Scientist: The target is a bacterial blue (type 1) copper domain-containing protein: MRKWVAAMAVWALACGGGEPGAGAESEPAGNRSETGTPAVTAGTGTVHEVRMLLTDDNKYVYRPASLTVKVGDTVRWLNVSGFPHNVAFYSDKIPDGAREFLDAVYQNDTAKLGPLSGRLMTQPNDTYEISFVGAPTGTYEYFCTPHEALGMIAALTVTQ

The starting design is a 64-residue minibinder: QDFSVEEMRKAFEEIVRKSKIREVRVEYEFFKEAVKNGDIEKALEILRYNLKWLIKKYRKEKAQ

Folding the sequences together gives this model.
Amino acid sequence: MRKWVAAMAVWALACGGGEPGAGAESEPAGNRSETGTPAVTAGTGTVHEVRMLLTDDNKYVYRPASLTVKVGDTVRWLNVSGFPHNVAFYSDKIPDGAREFLDAVYQNDTAKLGPLSGRLMTQPNDTYEISFVGAPTGTYEYFCTPHEALGMIAALTVTQ
Amino acid sequence: QDFSVEEMRKAFEEIVRKSKIREVRVEYEFFKEAVKNGDIEKALEILRYNLKWLIKKYRKEKAQ
């Protein structure tokens, strides 16, 4: 029964990219805490929620897709259904200095998909947090790595 | 060995059939659109993510 699925998995992995090497078949840290990863310093400002979901008309979205916050605020992304989502920033569509800020944030994410690309959230109500303490002001454009090709893109504006 | 579009479609249909999840059916529609537009890299990427997710789900179930 599972042989068919396993065979397709091996084939697809060999064709589709590098050896995952996975280490573990489960999410890193188990389900210790799917609360987001804090920035370099935990913020004391307002917490803003962004939901990740599939709309009734079959669009993958961040809701809201445009959000303005202040330096020191925290953004909490919530995976509503548990279908795989993450938060990944465009390295060329973020303010000056933001790469260094985000690199520091993502250093705490041991399961990240790559530079500026957070781990997949795969359980209902999983969260990912970034505290914008010391963050450069400006607009940060971001996307869901598996769903960018399907239009799952958003923008976060950080102001004083 | 090259991976044919028909093999990708059959693999994806199996994922749709086994998962019975709305999101996977929506992903399959995007996969078919990518194939129709000749964007085979996009089609393969959509398939890869859905397959990775199904494998993780299956491994959790077997470990129980």
């Amino acid at each position: 029964m599972r042989k068919w699925v396993a065979a397709m998995a091996v084939w697809a992995l060999a064709c589709g990219g590098g050896e995952p090497g996975a280490g573990a078949e489960s999410e890193p840290a188990g389900n210790r805490s799917e609360t987001g990863t804090p920035a370099v310093t935990a913020g004391t400002g307002t917490v803003h929620e962004v939901r990740m979901l599939l709309t009734d008309d079959n669009k993958y979205v961040y809701r809201p897709a445009s959000l303005t916050v202040k330096v020191g605020d925290t953004v909490r992304w919530l995976n509503v259904s548990g279908f795989p989502h993450n938060v990944a920033f465009y390295s060329d569509k973020i303010p000056d200095g933001a790469r260094e800020f985000l690199d520091a944030v993502y250093q705490n994410d041991t399961a990240k998909l790559g530079p500026l690309s957070g781990r997949l959230m795969t359980q209902p109500n999983d969260t990912y947090e970034i505290s914008f303490v010391g963050a450069p002001t400006g607009t940060y454009e971001y996307f869901c790595t598996p769903h960018e090709a399907l239009g799952m893109i958003a923008a976060l504006t950080v102001t004083q | 060995q090259d991976f044919s579009v028909e093999e990708m479609r059959k693999a994806f249909e199996e994922i749709v059939r086994k998962s019975k999840i709305r999101e996977v059916r929506v992903e399959y529609e995007f996969f078919k659109e990518a194939v129709k537009n000749g964007d085979i890299e996009k089609a393969l990427e959509i398939l890869r993510y859905n397959l990775k997710w199904l494998i993780k789900k299956y491994r959790k179930e077997k470990a129980q």

What is the site like?

Colleague: Target loops present Phe83, Pro84, Pro146 and His147, flanked by strand residues Leu54, Asn58 and Tyr60 and helical residues Ala149 and Leu150. Much of this surface is nonpolar, with scattered hydrogen-bonding groups. All structures and outcomes here are computed, not measured.

Scientist: The starting binder has no reliable placement, so its Ile55, in helix 3, has no assignable contacts. Does Ile55 to Leu improve binding?

Colleague: No, predicted binding is on a par. The leucine rests against target Leu13, but exchanging similar hydrophobic side chains apparently adds little. The start remains our working design.

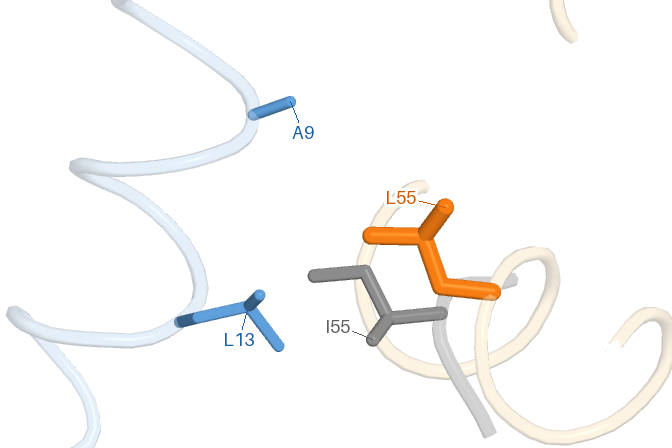
Ile55 to Leu is shown with target Ala9 and Leu13, with the old side chain gray, the new one orange and target residues blue. Dashes in these pictures mark polar contacts in a single prediction; some don't hold up in repeat predictions, and the text doesn't count them.

Scientist: Binder Ala43 and Asn50, in helix 3, also lack defined contacts. Do Ala43 to Tyr and Asn50 to Met together hold the target more firmly?

Colleague: Yes, far more firmly in the prediction, and this becomes the working design. Tyr43 meets target Ala149, while Met50 lies against target Phe83, Pro84 and Pro146. The added nonpolar surface probably anchors the helix, though neither mutation can be credited alone.

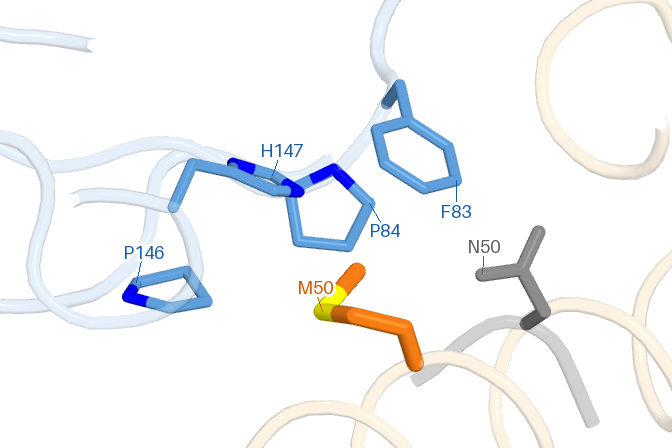
Asn50 to Met is shown with target Phe83, Pro84, Pro146 and His147.

Scientist: Binder Phe30, in helix 2, touches target Leu150. What does Phe30 to Tyr do to affinity?

Colleague: It reduces predicted affinity. Tyrosine keeps that contact and hydrogen-bonds to the backbone of target Asn58, but the binder moves. Accommodating the hydroxyl may cost more than the bond returns.

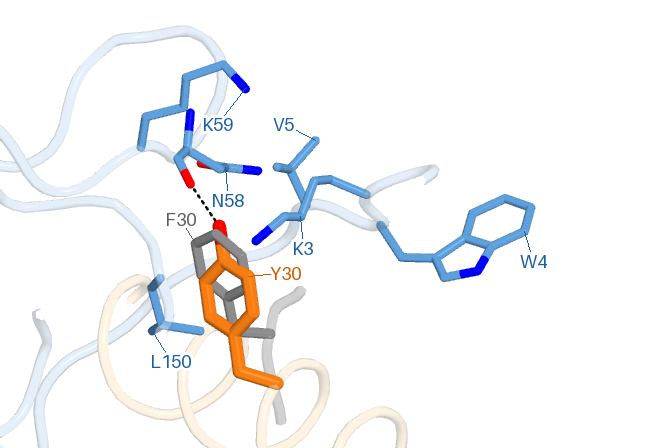
Phe30 to Tyr is shown with target residues including Asn58, Lys59 and Leu150.

Scientist: Binder Arg9, in helix 1, has no consistent target contact. Does the Arg9 to Trp variant bind less well?

Colleague: Yes, far less well by prediction, with no dependable placement. Direct contacts don't explain this; the bulky ring might disturb the binder's own fold.

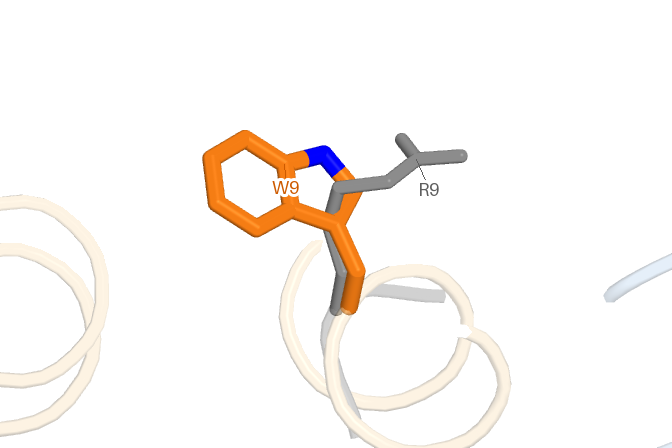
Arg9 to Trp is shown, with no target residue close enough to draw.

Scientist: In binder helix 2, Glu23 lies against target Leu54, Tyr60 and Phe83. Its neighbor Glu27 hydrogen-bonds to target Tyr60 and His147 and touches Phe83. Should I prioritize Glu23 to Leu with Glu27 to Val?

Colleague: No, predicted binding falls sharply, and the binder has no clear position. Valine cannot make those side-chain hydrogen bonds, a plausible cost, but either mutation could be responsible.

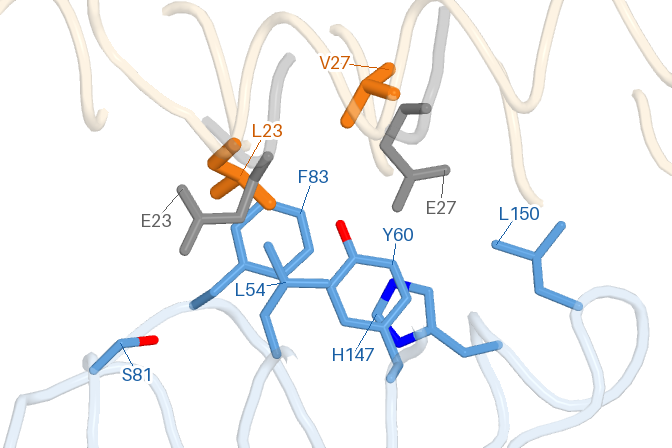
Glu23 to Leu and Glu27 to Val are shown with target Leu54, Tyr60, Ser81, Phe83, His147 and Leu150.

Scientist: Take binder Glu23 alone, against target Leu54, Tyr60 and Phe83. Does Glu23 to Lys hurt or help?

Colleague: It hurts predicted binding badly, leaving the complex unresolved. Lysine also offers a carbon chain for packing, so glutamate's charge or shorter reach probably matters.

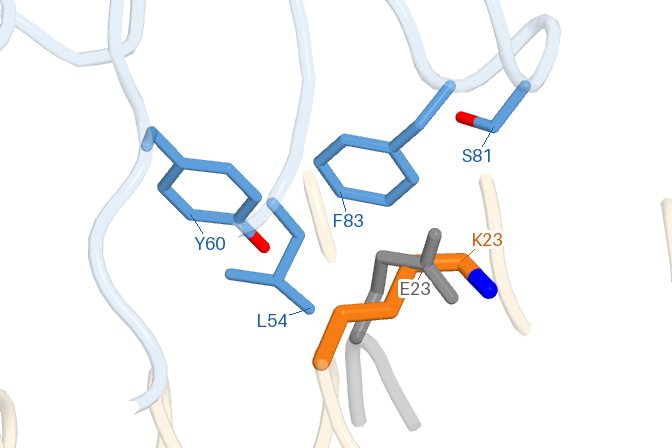
Glu23 to Lys is shown with target Leu54, Tyr60, Ser81 and Phe83.

Scientist: Binder Lys56, in helix 3, makes no lasting target contact. Does Lys56 to Glu improve on the working design?

Colleague: No, modelled binding declines. The binder shifts, and glutamate finds no stable partner on the target either, so the contacts leave this unexplained.

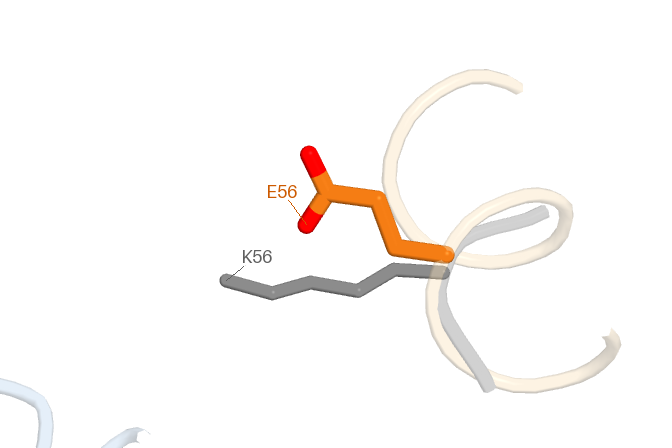
Lys56 to Glu is shown, with no target residue in drawing range.

Scientist: Returning to binder Glu23, beside target Leu54, Tyr60 and Phe83, I'm curious whether Glu23 to Trp gives a firmer hold.

Colleague: No, the predicted hold is far weaker, with no trustworthy arrangement of the pair. Despite the aromatic neighbors, tryptophan may be too large, and it removes the charge.

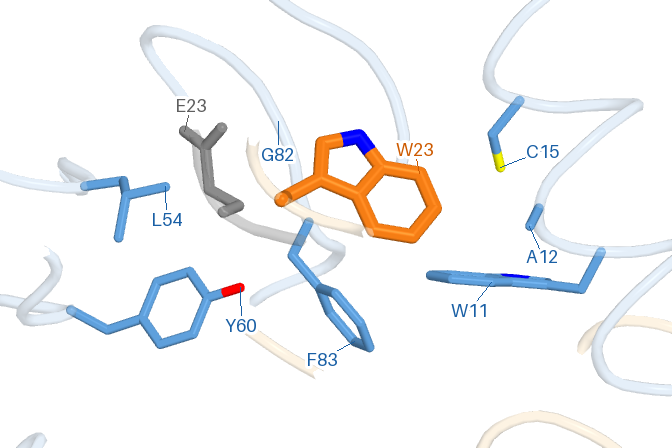
Glu23 to Trp is shown with target residues including Trp11, Leu54, Tyr60 and Phe83.

Scientist: Binder Val26, in helix 2, contacts target Leu54, Asn58 and Tyr60. What does Val26 to Ile do to affinity?

Colleague: It raises predicted affinity greatly and joins the working design. Isoleucine touches the same residues as the binder resettles. Its extra carbon probably fills the space better while preserving valine's branching near the backbone.

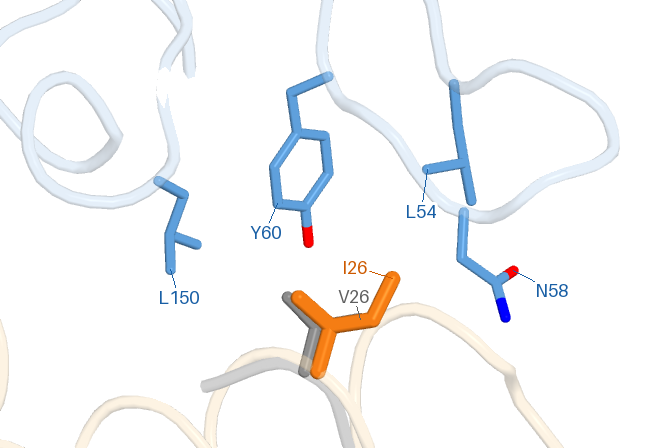
Val26 to Ile is shown with target Leu54, Asn58, Tyr60 and Leu150.

Scientist: Binder Arg22, in helix 2, touches target Leu54 and hydrogen-bonds to target Asn58 and the backbones of Thr55 and Asp56. Does the Arg22 to Lys variant bind less well?

Colleague: Yes, it is expected to. Lysine keeps only the Leu54 contact, probably because its amine cannot reproduce the bonding of arginine's broad guanidinium group. The binder moves and its Trp53 gains a hydrogen bond to the backbone of target Thr122, without making up the loss.

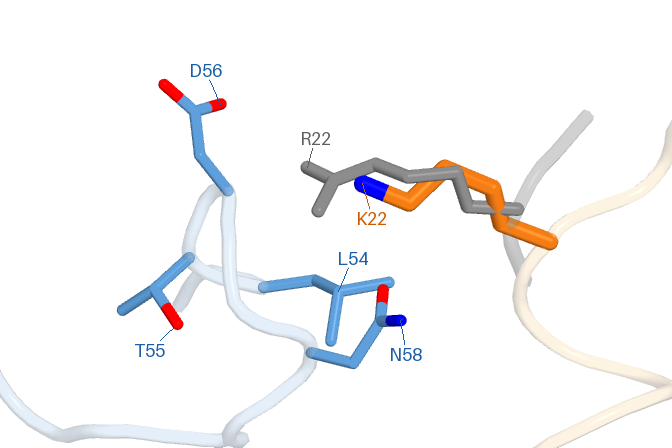
Arg22 to Lys is shown with target Leu54, Thr55, Asp56 and Asn58.

Scientist: The binder's own Leu54, in helix 3, leans on target Phe83. Is Leu54 to Gln worth prioritizing?

Colleague: No, computed binding drops steeply, and no convincing docking remains. A polar amide is probably a poor cover for that phenyl ring.

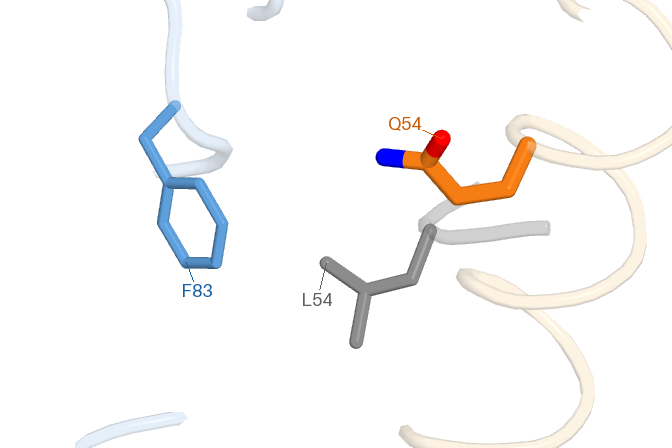
Binder Leu54 to Gln is shown with target Phe83.

Scientist: Binder Ile26 meets target Leu54, Asn58 and Tyr60, and binder Tyr43 meets target Ala149. Does Ile26 to Met with Tyr43 to Arg hurt or help?

Colleague: It hurts greatly in the prediction. Both positions keep their partners, and binder Trp53 gains contact with target Thr122, so the contacts don't explain it. The more flexible replacements may fit less snugly, but their effects cannot be separated.

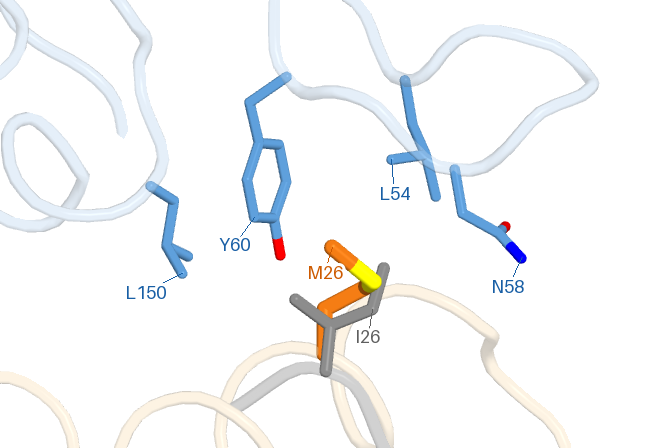
Ile26 to Met is shown with target Leu54, Asn58, Tyr60 and Leu150.

Scientist: Binder Glu27 hydrogen-bonds to target Tyr60 and His147 alongside Phe83. Does Glu27 to Tyr improve binding?

Colleague: No, predicted binding declines severely, and the binder's placement becomes uncertain. A bulky phenol probably cannot bridge those partners as the carboxylate does.

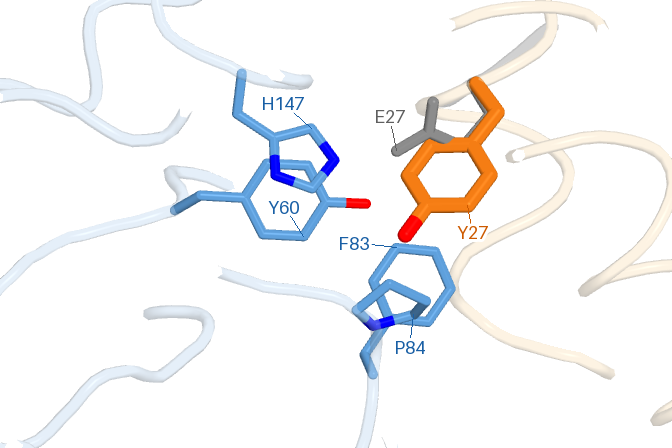
Glu27 to Tyr is shown with target Tyr60, Phe83, Pro84 and His147.

Scientist: Binder Ile15, in helix 1, has no persistent target contact. Does Ile15 to Leu leave the target more firmly bound?

Colleague: Yes, more firmly as modelled, and the working design takes it on. Leucine makes no regular target contact either, although the binder repositions. The effect may be indirect, through packing between the binder's helices.

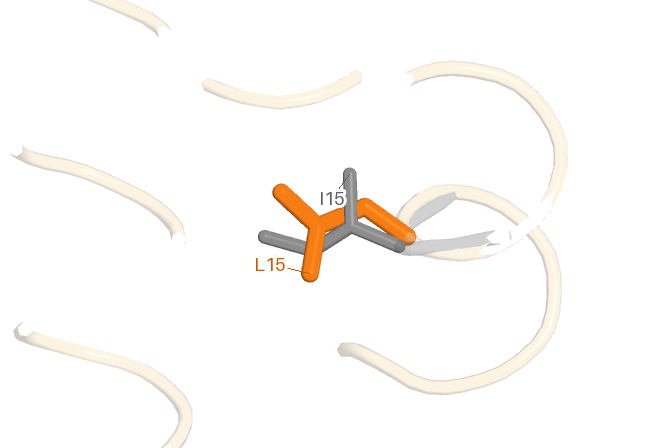
Ile15 to Leu is shown, with no target residue near enough to include.

Scientist: In binder helix 3, Ile46 touches target Pro146, and Met50 now covers target Phe83, Pro84, Pro146 and His147. What do Ile46 to Leu and Met50 to Phe together do to affinity?

Colleague: They reduce predicted affinity sharply. The binder shifts, and Leu46 retains target Pro146, but Phe50 reaches only target Phe83. A rigid ring may follow these loops less well than methionine, though the leucine could contribute too.

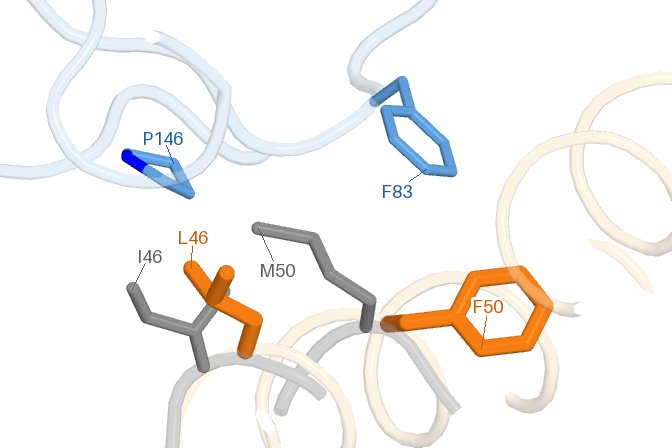
Ile46 to Leu and Met50 to Phe are shown with target Phe83 and Pro146.

Scientist: Binder Glu23 still sits against target Leu54, Tyr60 and Phe83. Does Glu23 to Trp make the updated working design bind less well?

Colleague: Yes, far less well by prediction, again without a credible placement. The intervening mutations apparently do nothing to accommodate tryptophan.

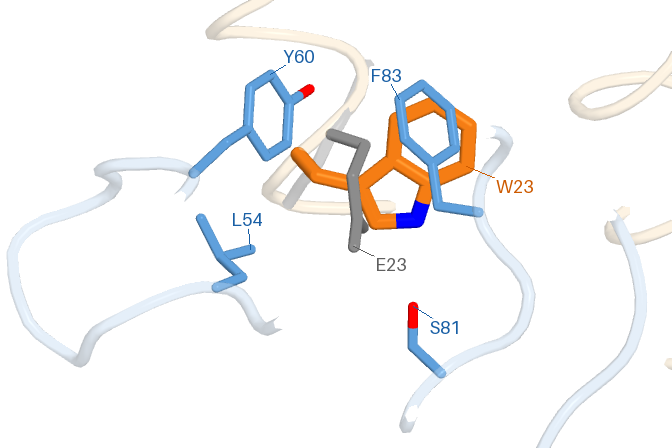
Glu23 to Trp is shown with target Leu54, Tyr60, Ser81 and Phe83.

Scientist: Binder Glu45, in helix 3, rests on target Met8. Should I prioritize Glu45 to Ile?

Colleague: There is no particular reason to, as predicted binding is about unchanged. The binder shifts and isoleucine keeps no stable target contact, suggesting that touching Met8 contributes little.

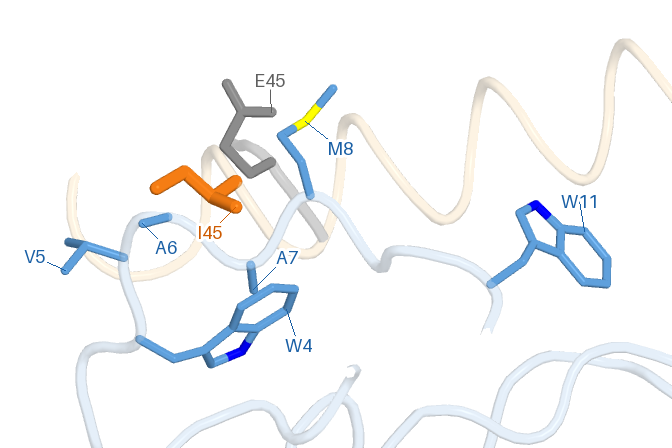
Glu45 to Ile is shown with target residues including Trp4, Met8 and Trp11.

Scientist: What about shortening that glutamate beside target Met8? Does Glu45 to Asp hurt or help?

Colleague: Neither, according to the prediction, so Glu45 stays. Aspartate only grazes target Val5 and Trp11 as the binder adjusts. This looks like a tolerant edge position.

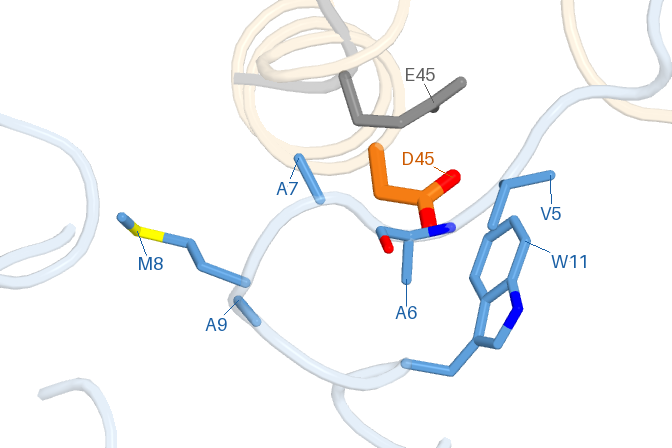
Glu45 to Asp is shown with target residues including Val5, Met8 and Trp11.

Scientist: Binder Glu27 still bridges target Tyr60 and His147 and touches Phe83. With Leu15 in the binder, does Glu27 to Tyr improve binding?

Colleague: No, predicted binding is far worse. In a shifted complex, tyrosine contacts target Phe83, His147 and Leu150, hydrogen-bonding to His147 and the Pro146 backbone. These contacts apparently cannot replace the carboxylate and its link to target Tyr60.

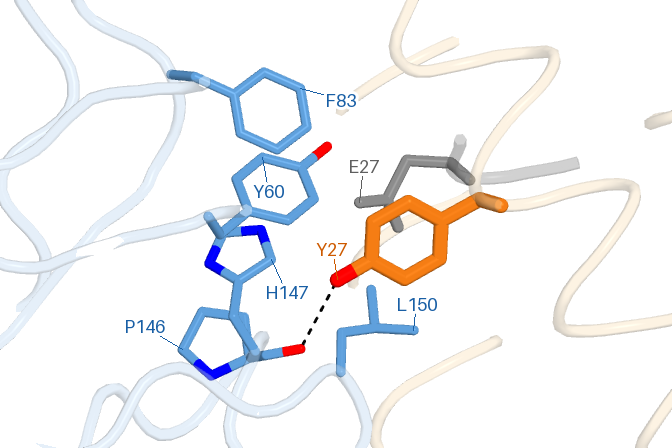
Glu27 to Tyr is shown with target Tyr60, Phe83, Pro146, His147 and Leu150.

Scientist: Which design comes out best overall?

Colleague: The one carrying Ile15 to Leu, Val26 to Ile, Ala43 to Tyr and Asn50 to Met: QDFSVEEMRKAFEELVRKSKIREVRIEYEFFKEAVKNGDIEKYLEILRYMLKWLIKKYRKEKAQ

It is predicted to bind far better than the start, with a confidently modelled interface.

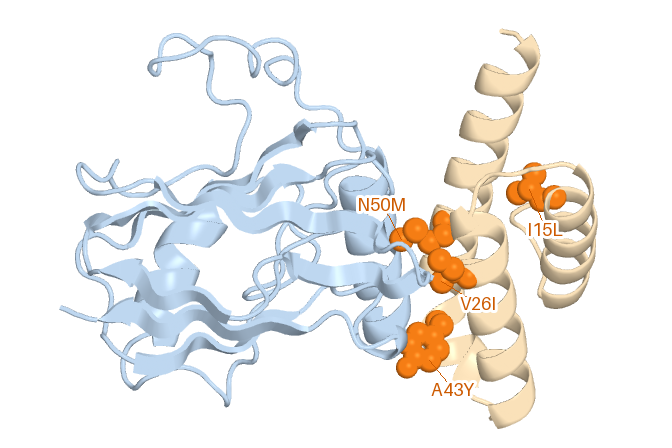
The whole final complex shows the target in pale blue and the binder in pale orange, with side chains that differ from the start as orange spheres.

Scientist: So what does this target want from a binder?

Colleague: The predictions favor closely matched polar and nonpolar groups on binder helix 2. Arg22 hydrogen-bonds to target Asn58 and the Thr55 backbone, Glu27 bridges target Tyr60 and His147, and Glu23 outperforms its tested replacements. Branched Ile26 fits against target Leu54, Asn58 and Tyr60, while Phe30 covers target Ala149 and Leu150.

On helix 3, they favor hydrophobic side chains: flexible Met50 across the target's Phe83 and Pro146 loops, binder Leu54 on target Phe83, Ile46 on target Pro146 and Tyr43 on target Ala149. Of these, only Leu54 is tested alone. The binder's aromatic Tyr49 and Trp53 also meet the target around Pro84 and Thr122, though no variant probes them.

The predictions argue against lysine at binder positions 22 or 23, large rings at 23 or 27, an added hydroxyl at 30 and a polar amide at 54. Position 45 looks forgiving, but residues outside the interface still deserve care, with Arg9, Leu15 and Lys56 each favored over the alternative tried.